The target is an HxlR-family transcriptional regulator from Halobacteriales.

Target sequence: MSSDAQTATSVPEQTMANPPRFFEPGEAFDTIQEITGRKWHLRIVYHLLEAGPMGFSALKRVLDGVSSKMLSESLSALEAQRIVAREIVSDQPVRVEYSLTDRGSALEPAIAALLQWDAEFDRVEDD

Its site spans a helical patch, including F56, S57 and R61, and two strands bearing R86, I88 and V96, joined by a loop containing D91 through V94. The design is a helical minibinder of 63 residues.

Starting sequence: SREIREKLREAIRYIRRSALEYYAARREEEEEGSEEARRRRQEASDRLEDLIYYARFLEEREQ

Here is the predicted structure of the unmutated complex.
Amino acid sequence: MSSDAQTATSVPEQTMANPPRFFEPGEAFDTIQEITGRKWHLRIVYHLLEAGPMGFSALKRVLDGVSSKMLSESLSALEAQRIVAREIVSDQPVRVEYSLTDRGSALEPAIAALLQWDAEFDRVEDD
Amino acid sequence: SREIREKLREAIRYIRRSALEYYAARREEEEEGSEEARRRRQEASDRLEDLIYYARFLEEREQ
Repeated sequence: MSSDAQTATSVPEQTMANPPRFFEPGEAFDTIQEITGRKWHLRIVYHLLEAGPMGFSALKRVLDGVSSKMLSESLSALEAQRIVAREIVSDQPVRVEYSLTDRGSALEPAIAALLQWDAEFDRVEDD
Repeated sequence: SREIREKLREAIRYIRRSALEYYAARREEEEEGSEEARRRRQEASDRLEDLIYYARFLEEREQ
């Protein structure tokens, strides 16, 4: 149980696909903004879902155009939100890995839904 | 803090070990010249760089 991440009073048990009808979702959107509000955050989560644990160099290679500074800041923000864990893995060879927590992995259905939405509809562009 | 300093000392020990592994992998690549040896050297290089970056992260948080 991620008892130190959220209390029961601040986050409904229901997912975004089935929110409570009479709750005010403003606090939920604040939390969501903290997790999704920077360019690289969901991209990091996506790649960790797809490839499993990765080191900093590997993440930087798959995140085309990200600077080391932006990647470091994004990982620290995701760690602060308990979406990503940073760990030295000492079971030879020694390496630093970033991985999804249970809370982070639970974002998979939401990310999949957003990607499906994008695939099904034309993007709004300069035309 | 004391916890961050302890983690930093641990990271430095791992950097030393990882550097030795990197140099060994580099020598193997020079001797073999194979694609597999090149991949092993790149992986060792990545591990070393990732540890160094982590140590820099810890230094910044200590200050």

All structures and binding outcomes here come from computation, not measurement. Each mutant is made from, and compared with, the best design so far, called the incumbent. From here on, target residues are marked "target"; all others belong to the binder.

## Mutant 1

E49, on the binder's second helix, only grazes target S57. What does E49T do?

Result: Predicted binding is stronger, and this mutant becomes the incumbent. T49 still just brushes target S57, while Y53 moves its hydrogen bond from the backbone of target S68 to the side chain and leaves target S72. These shifts do not clearly explain the gain.

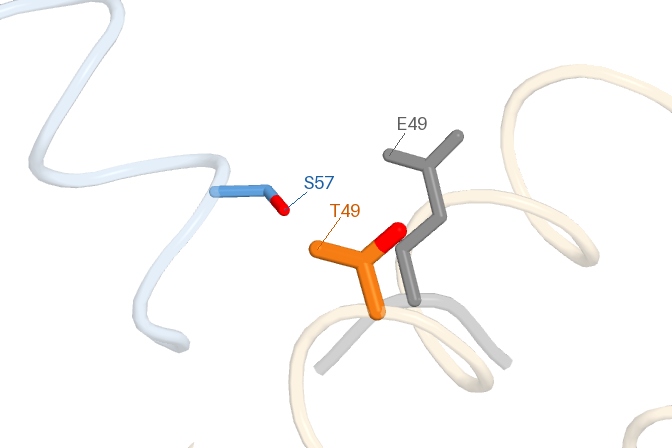
E49T beside target S57, with the old side chain gray, the new one orange and target residues blue. These views use one predicted model apiece and draw its polar contacts as dashes; the description keeps to bonds found in a majority of the models.

## Mutant 2

D46 touches target S57 and forms a salt bridge with target R61. Y54 lies against target R86, I88 and V96, and F57 against target R86. How do D46Y, Y54I and F57Y fare together?

Result: The mutant comes out far behind in the prediction, with no reliable pose. Losing both a charge pair and the broad Y54 ring may be responsible.

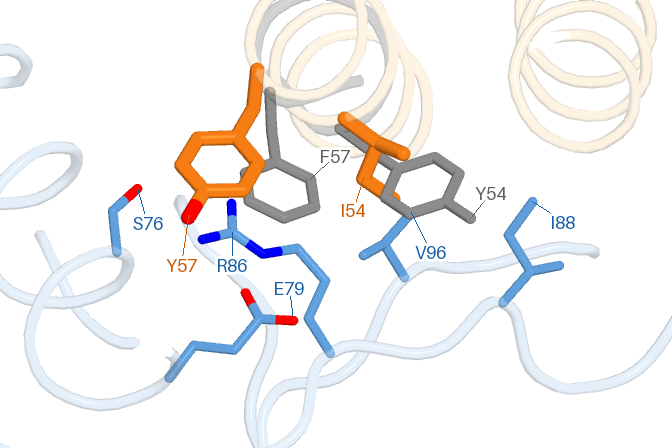
Y54I and F57Y laid onto the incumbent's pose, near target R86, I88 and V96.

## Mutant 3

On the first helix, Y14 rests on target I88 and V94; on the second, R47 meets target P93 and R95. What follows from Y14L with R47I?

Result: A weaker binder is expected. L14 keeps only target V94, and I47 only target P93. The shorter side chains probably cover less surface, though neither is tested alone.

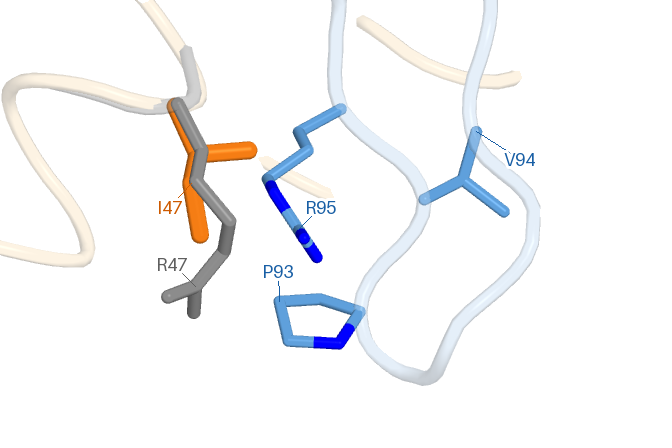
R47I near target P93, V94 and R95.

## Mutant 4

E10, on the first helix, has no lasting contact with the target. Does E10R matter?

Result: It is predicted to destabilize the complex. R10 finds no steady partner either. R17 gains bonds to target D91 and L51 reaches target V94, but hydrogen bonds vanish between D50 and the target F56 backbone and between Y53 and target S68. The cost appears indirect.

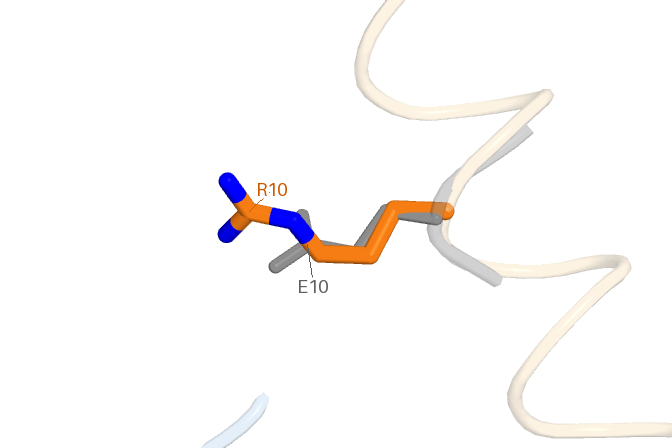
E10R, with no target residue close enough to draw.

## Mutant 5

R56 sits on the second helix without a steady target partner. What is the effect of R56K?

Result: Predicted binding is essentially unchanged, and the incumbent stays. K56 is equally unengaged and keeps the positive charge, which likely explains the tie.

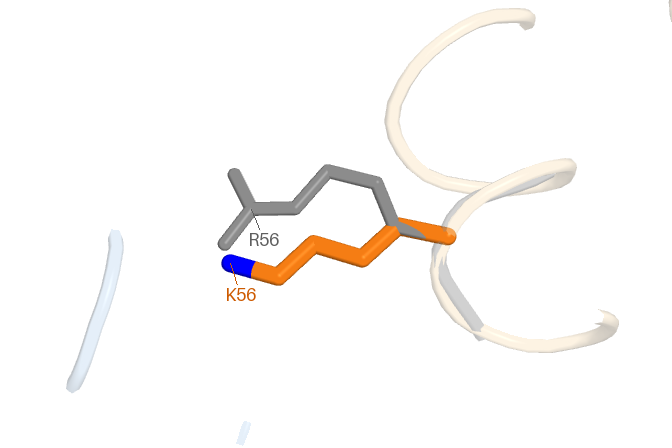
R56K, with no target residue in drawing range.

## Mutant 6

L51, on the second helix, nestles against target V96. How does the complex respond to L51Q?

Result: Predicted binding is much weaker, and no dependable pose emerges. Glutamine's polar amide probably sits poorly against a nonpolar valine that offers it no hydrogen bonds.

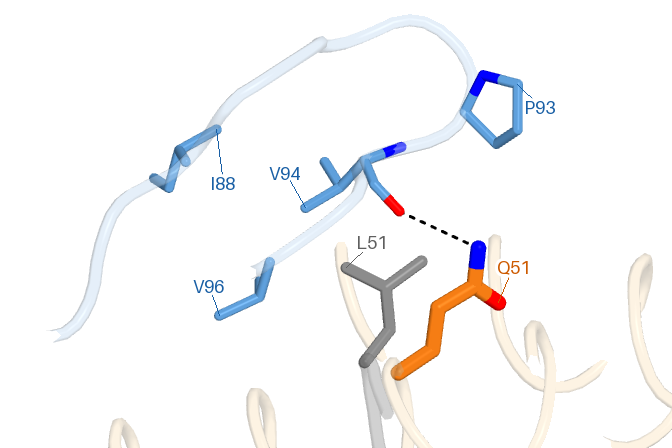
L51Q among target I88, P93, V94 and V96.

## Mutant 7

D46 pairs with target R61, Y53 touches target F56 and hydrogen-bonds to target S68, and F57 leans on target R86. What do D46S, Y53Q and F57I bring?

Result: This mutant comes out behind in the prediction. S46 hydrogen-bonds to target R61, Q53 retains target F56 and I57 retains target R86. The binder's own R61 gains a salt bridge to target E79, apparently too little to replace two rings and the original charge pair.

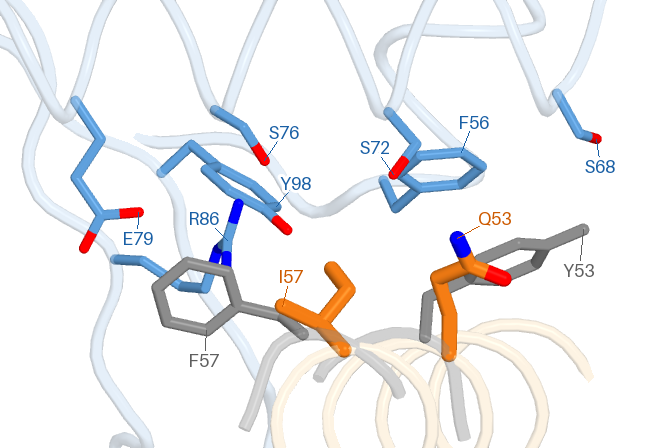
Y53Q and F57I with target F56, S68, E79 and R86.

## Mutant 8

Y14 covers target I88 and V94. D50, on the second helix, hydrogen-bonds to the backbone of target F56 and S57 and to that serine's side chain. What happens with Y14F and D50S?

Result: A far weaker binder is expected, and its placement is uncertain. Serine probably cannot reproduce the carboxylate's hydrogen bonds, although the lost Y14 hydroxyl may also count.

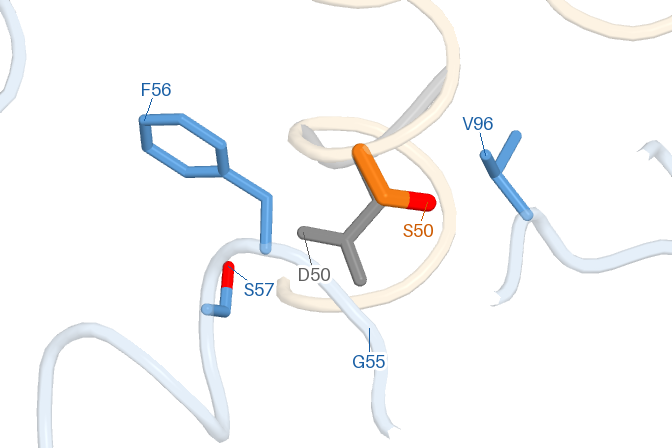
D50S laid onto the incumbent's pose, beside target G55, F56, S57 and V96.

## Mutant 9

D46 engages target R61, D50 target G55 through S57, and L51 target V96. Where do D46Q, D50H and L51F leave the design?

Result: It falls far behind in the prediction, without a trustworthy pose. Removing two negative charges and adding two rings plausibly disrupts both polar bonding and fit.

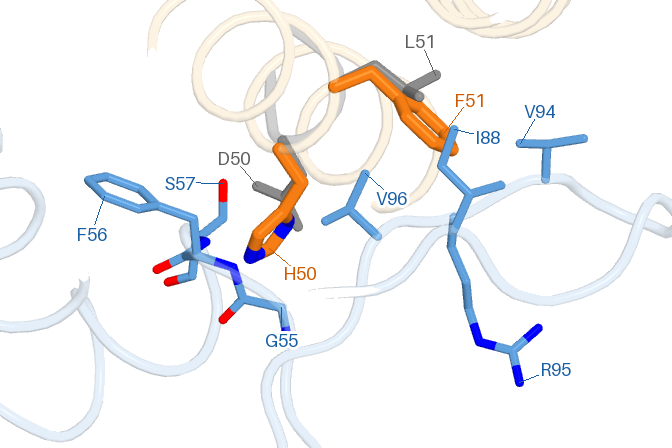
D50H and L51F overlaid on the incumbent's pose, near target F56, S57, I88 and V96.

## Mutant 10

D46 contacts target S57 and R61, while F57 lies along target R86. What comes of D46A plus F57S?

Result: The pair is predicted to destabilize the complex greatly. A46 loses the salt bridge and scarcely reaches target S57, and the binder's new S57 hydrogen-bonds to target R86. That bond seems a poor exchange for a charge pair and a ring.

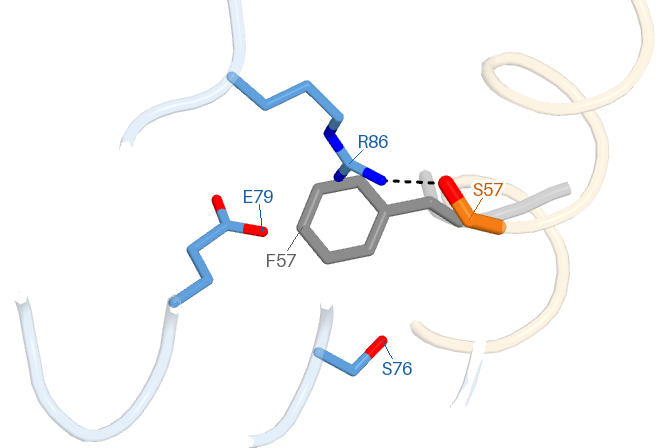
F57S near target S76, E79 and R86.

## Mutant 11

L20 on the first helix, S34 in the loop and L58 on the second helix all lack steady target contacts. Do L20E, S34T and L58Y change anything?

Result: The mutant comes out ahead in the prediction, and all three mutations carry forward. E20 and T34 remain unengaged, while Y58 brushes target R86. L51 adds target I88, and Y54 adds target E87. Closer packing on the strands may explain the gain, but no single mutation can be credited.

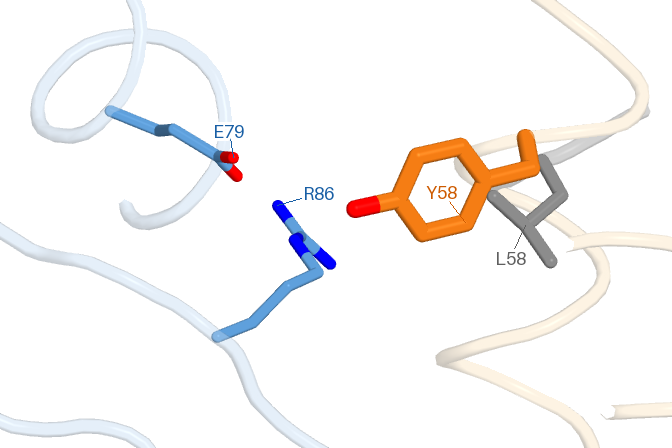
L58Y beside target E79 and R86.

## Mutant 12

D50 bonds to target F56 and S57, Y54 spans target R86 through I88 and V96, and F57 now meets target E79 and R86. How do D50L, Y54V and F57G perform?

Result: Predicted binding is far weaker, with no convincing pose. Likely causes are the lost carboxylate, two missing rings and glycine's tendency to loosen helices.

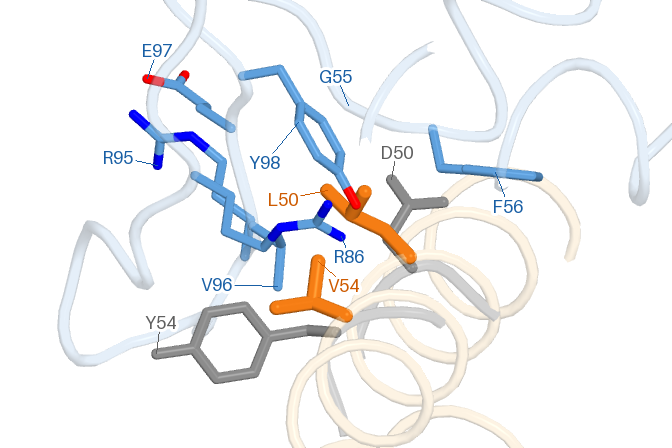
D50L and Y54V placed on the incumbent's pose, with target F56, R86 and V96.

## Mutant 13

F57 touches target E79 and R86 from late in the second helix. What does F57P do alone?

Result: The mutant is expected to be a weaker binder. P57 keeps target R86 but loses target E79. Contacts also rearrange elsewhere, with L51 leaving target I88 and Y53 reaching target S72. Proline offers less surface and may strain the helix.

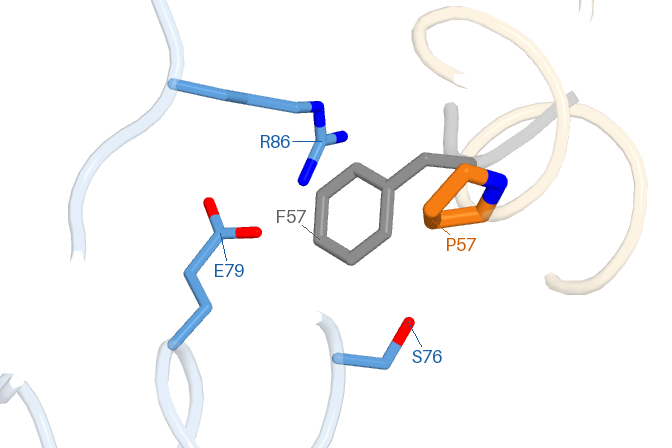
F57P facing target S76, E79 and R86.

## Mutant 14

Y14 sits on target I88 and V94, E21 on the first helix grazes target P93, and F57 adjoins target E79 and R86. What about Y14R, E21D and F57M?

Result: They come out far behind in the prediction. R14 keeps both partners and adds a salt bridge to target D91, D21 disengages, and M57 meets target S76, R86 and Y98. L51 loses target I88, but the contacts do not explain so large a drop.

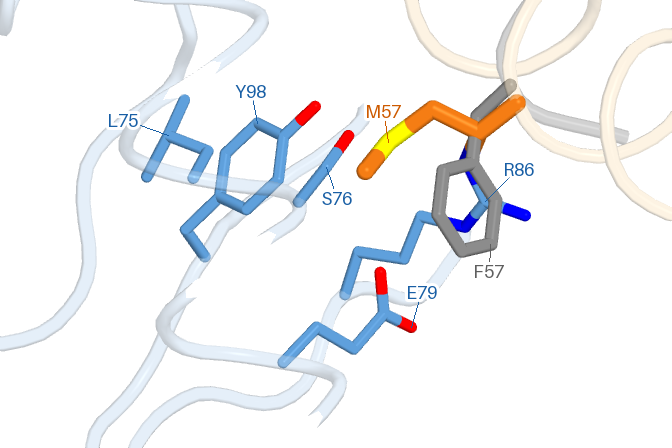
F57M among target S76, E79, R86 and Y98.

## Mutant 15

L51 contacts target I88 and V96, Y53 target F56 and S68, and F57 target E79 and R86. What is the outcome of L51Y, Y53W and F57Y?

Result: The trio is predicted to destabilize the complex severely, leaving the pose unresolved. Every replacement is larger, so crowding is a plausible cause.

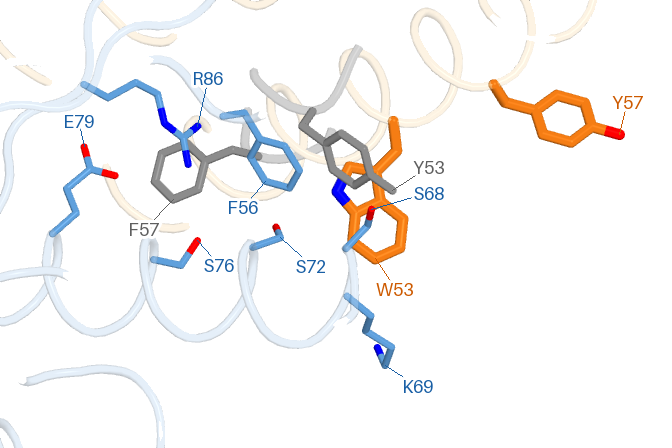
Y53W and F57Y near target F56, S68, E79 and R86.

## Mutant 16

E10 now touches target I88, E21 skims target P93, and Y53 rests on target F56 and S68. How does a mutant with E10M, E21Q and Y53L compare?

Result: Its predicted binding is much weaker, and the pose shifts. M10 keeps target I88, Q21 hydrogen-bonds to the backbone of target D91 and V94, and L53 moves to target K69 and S72. D46 trades target R61 for target K60. The new bonds seemingly fail to offset a displaced hold on the helical patch.

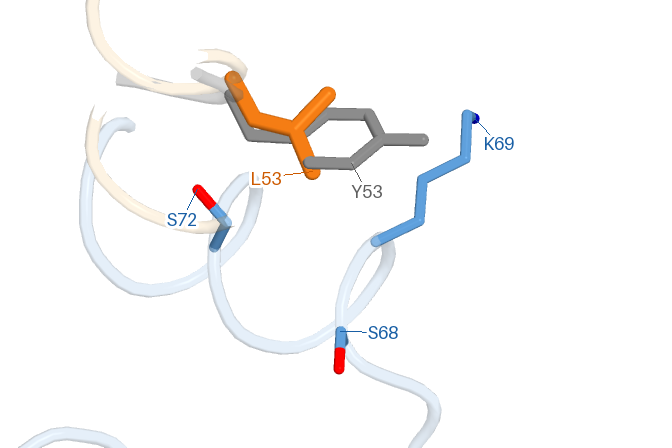
Y53L near target S68, K69 and S72, with the old binder laid onto the new pose.

## Mutant 17

E10 meets target I88, D46 target S57 and R61, and Y54 both target strands. What do E10A, D46L and Y54A produce?

Result: A much weaker binder is expected, in a different pose. A10 loses contact, L46 keeps target S57 without the salt bridge, and A54 sits by target V94 through V96. The ring and the charge pair may both help set the binder's orientation.

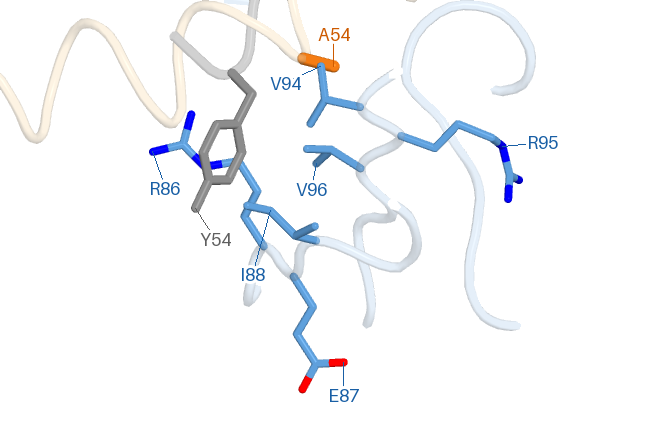
Y54A with target R86 through I88 and V94 through V96.

## Mutant 18

E10 and Y14 both touch target I88, and Y14 also reaches target V94. What happens when E10R and Y14L are combined?

Result: Predicted binding is stronger, making this the incumbent. Both residues keep target I88, R10 forms a salt bridge with target D91, and L14 lies against that aspartate. R17 gains hydrogen bonds to target Q92 and the target D91 backbone, though D50 loses its bond to target F56. Each mutation appeared earlier in a mutant that fell behind, so context matters. Leucine may make room for arginine, or the mutations from mutant 11 may contribute.

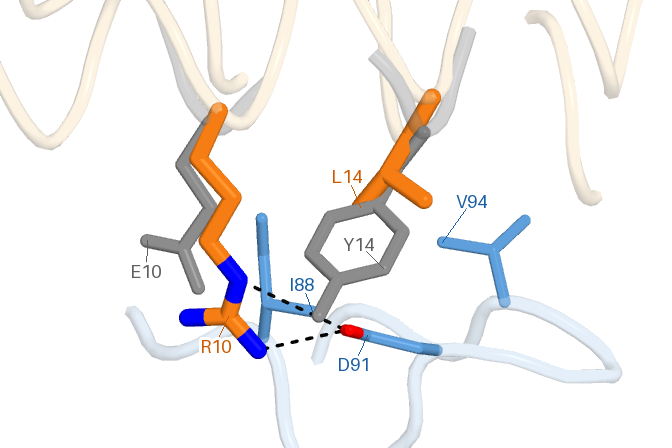
Y14L and E10R near target I88, D91 and V94.

## What the target wants

Mutant 18 is the best design overall. Carrying E10R, Y14L, L20E, S34T, E49T and L58Y, it comes out far ahead of the start in the prediction, with a confidently modelled interface.

Final sequence: SREIREKLRRAIRLIRRSAEEYYAARREEEEEGTEEARRRRQEASDRLTDLIYYARFYEEREQ

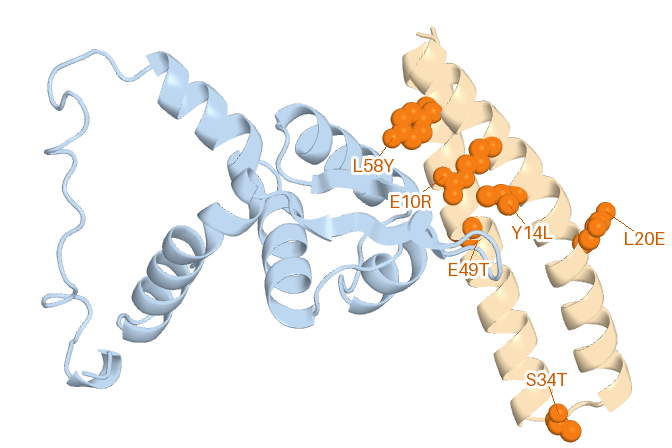
The final complex, with the target pale blue, the binder pale orange and side chains that differ from the start as orange spheres.

The predictions favor a second helix that offers two acids to the helical patch: D46 for target R61, and D50 for the backbone and side chain of target S57. Beside them, they favor a nonpolar, leucine-sized residue at 51 and rings at 53, 54 and 57. Y53 covers target F56, Y54 spans the strands, and F57 lies on target R86, joined by Y58. Single mutations support the preferences at 51 and 57, while the others are inferred from combinations.

On the first helix, the predictions favor R10 and L14 together against target I88 and D91, with R17 hydrogen-bonding to the target's loop. At the interface's edge, they prefer threonine to glutamate at 49.

They disfavor polar glutamine at 51, proline at 57, and combinations that remove the acids, strip the rings or enlarge several central side chains at once. An extra hydrogen bond or salt bridge elsewhere does not rescue predicted binding in the mutants that disturb this core.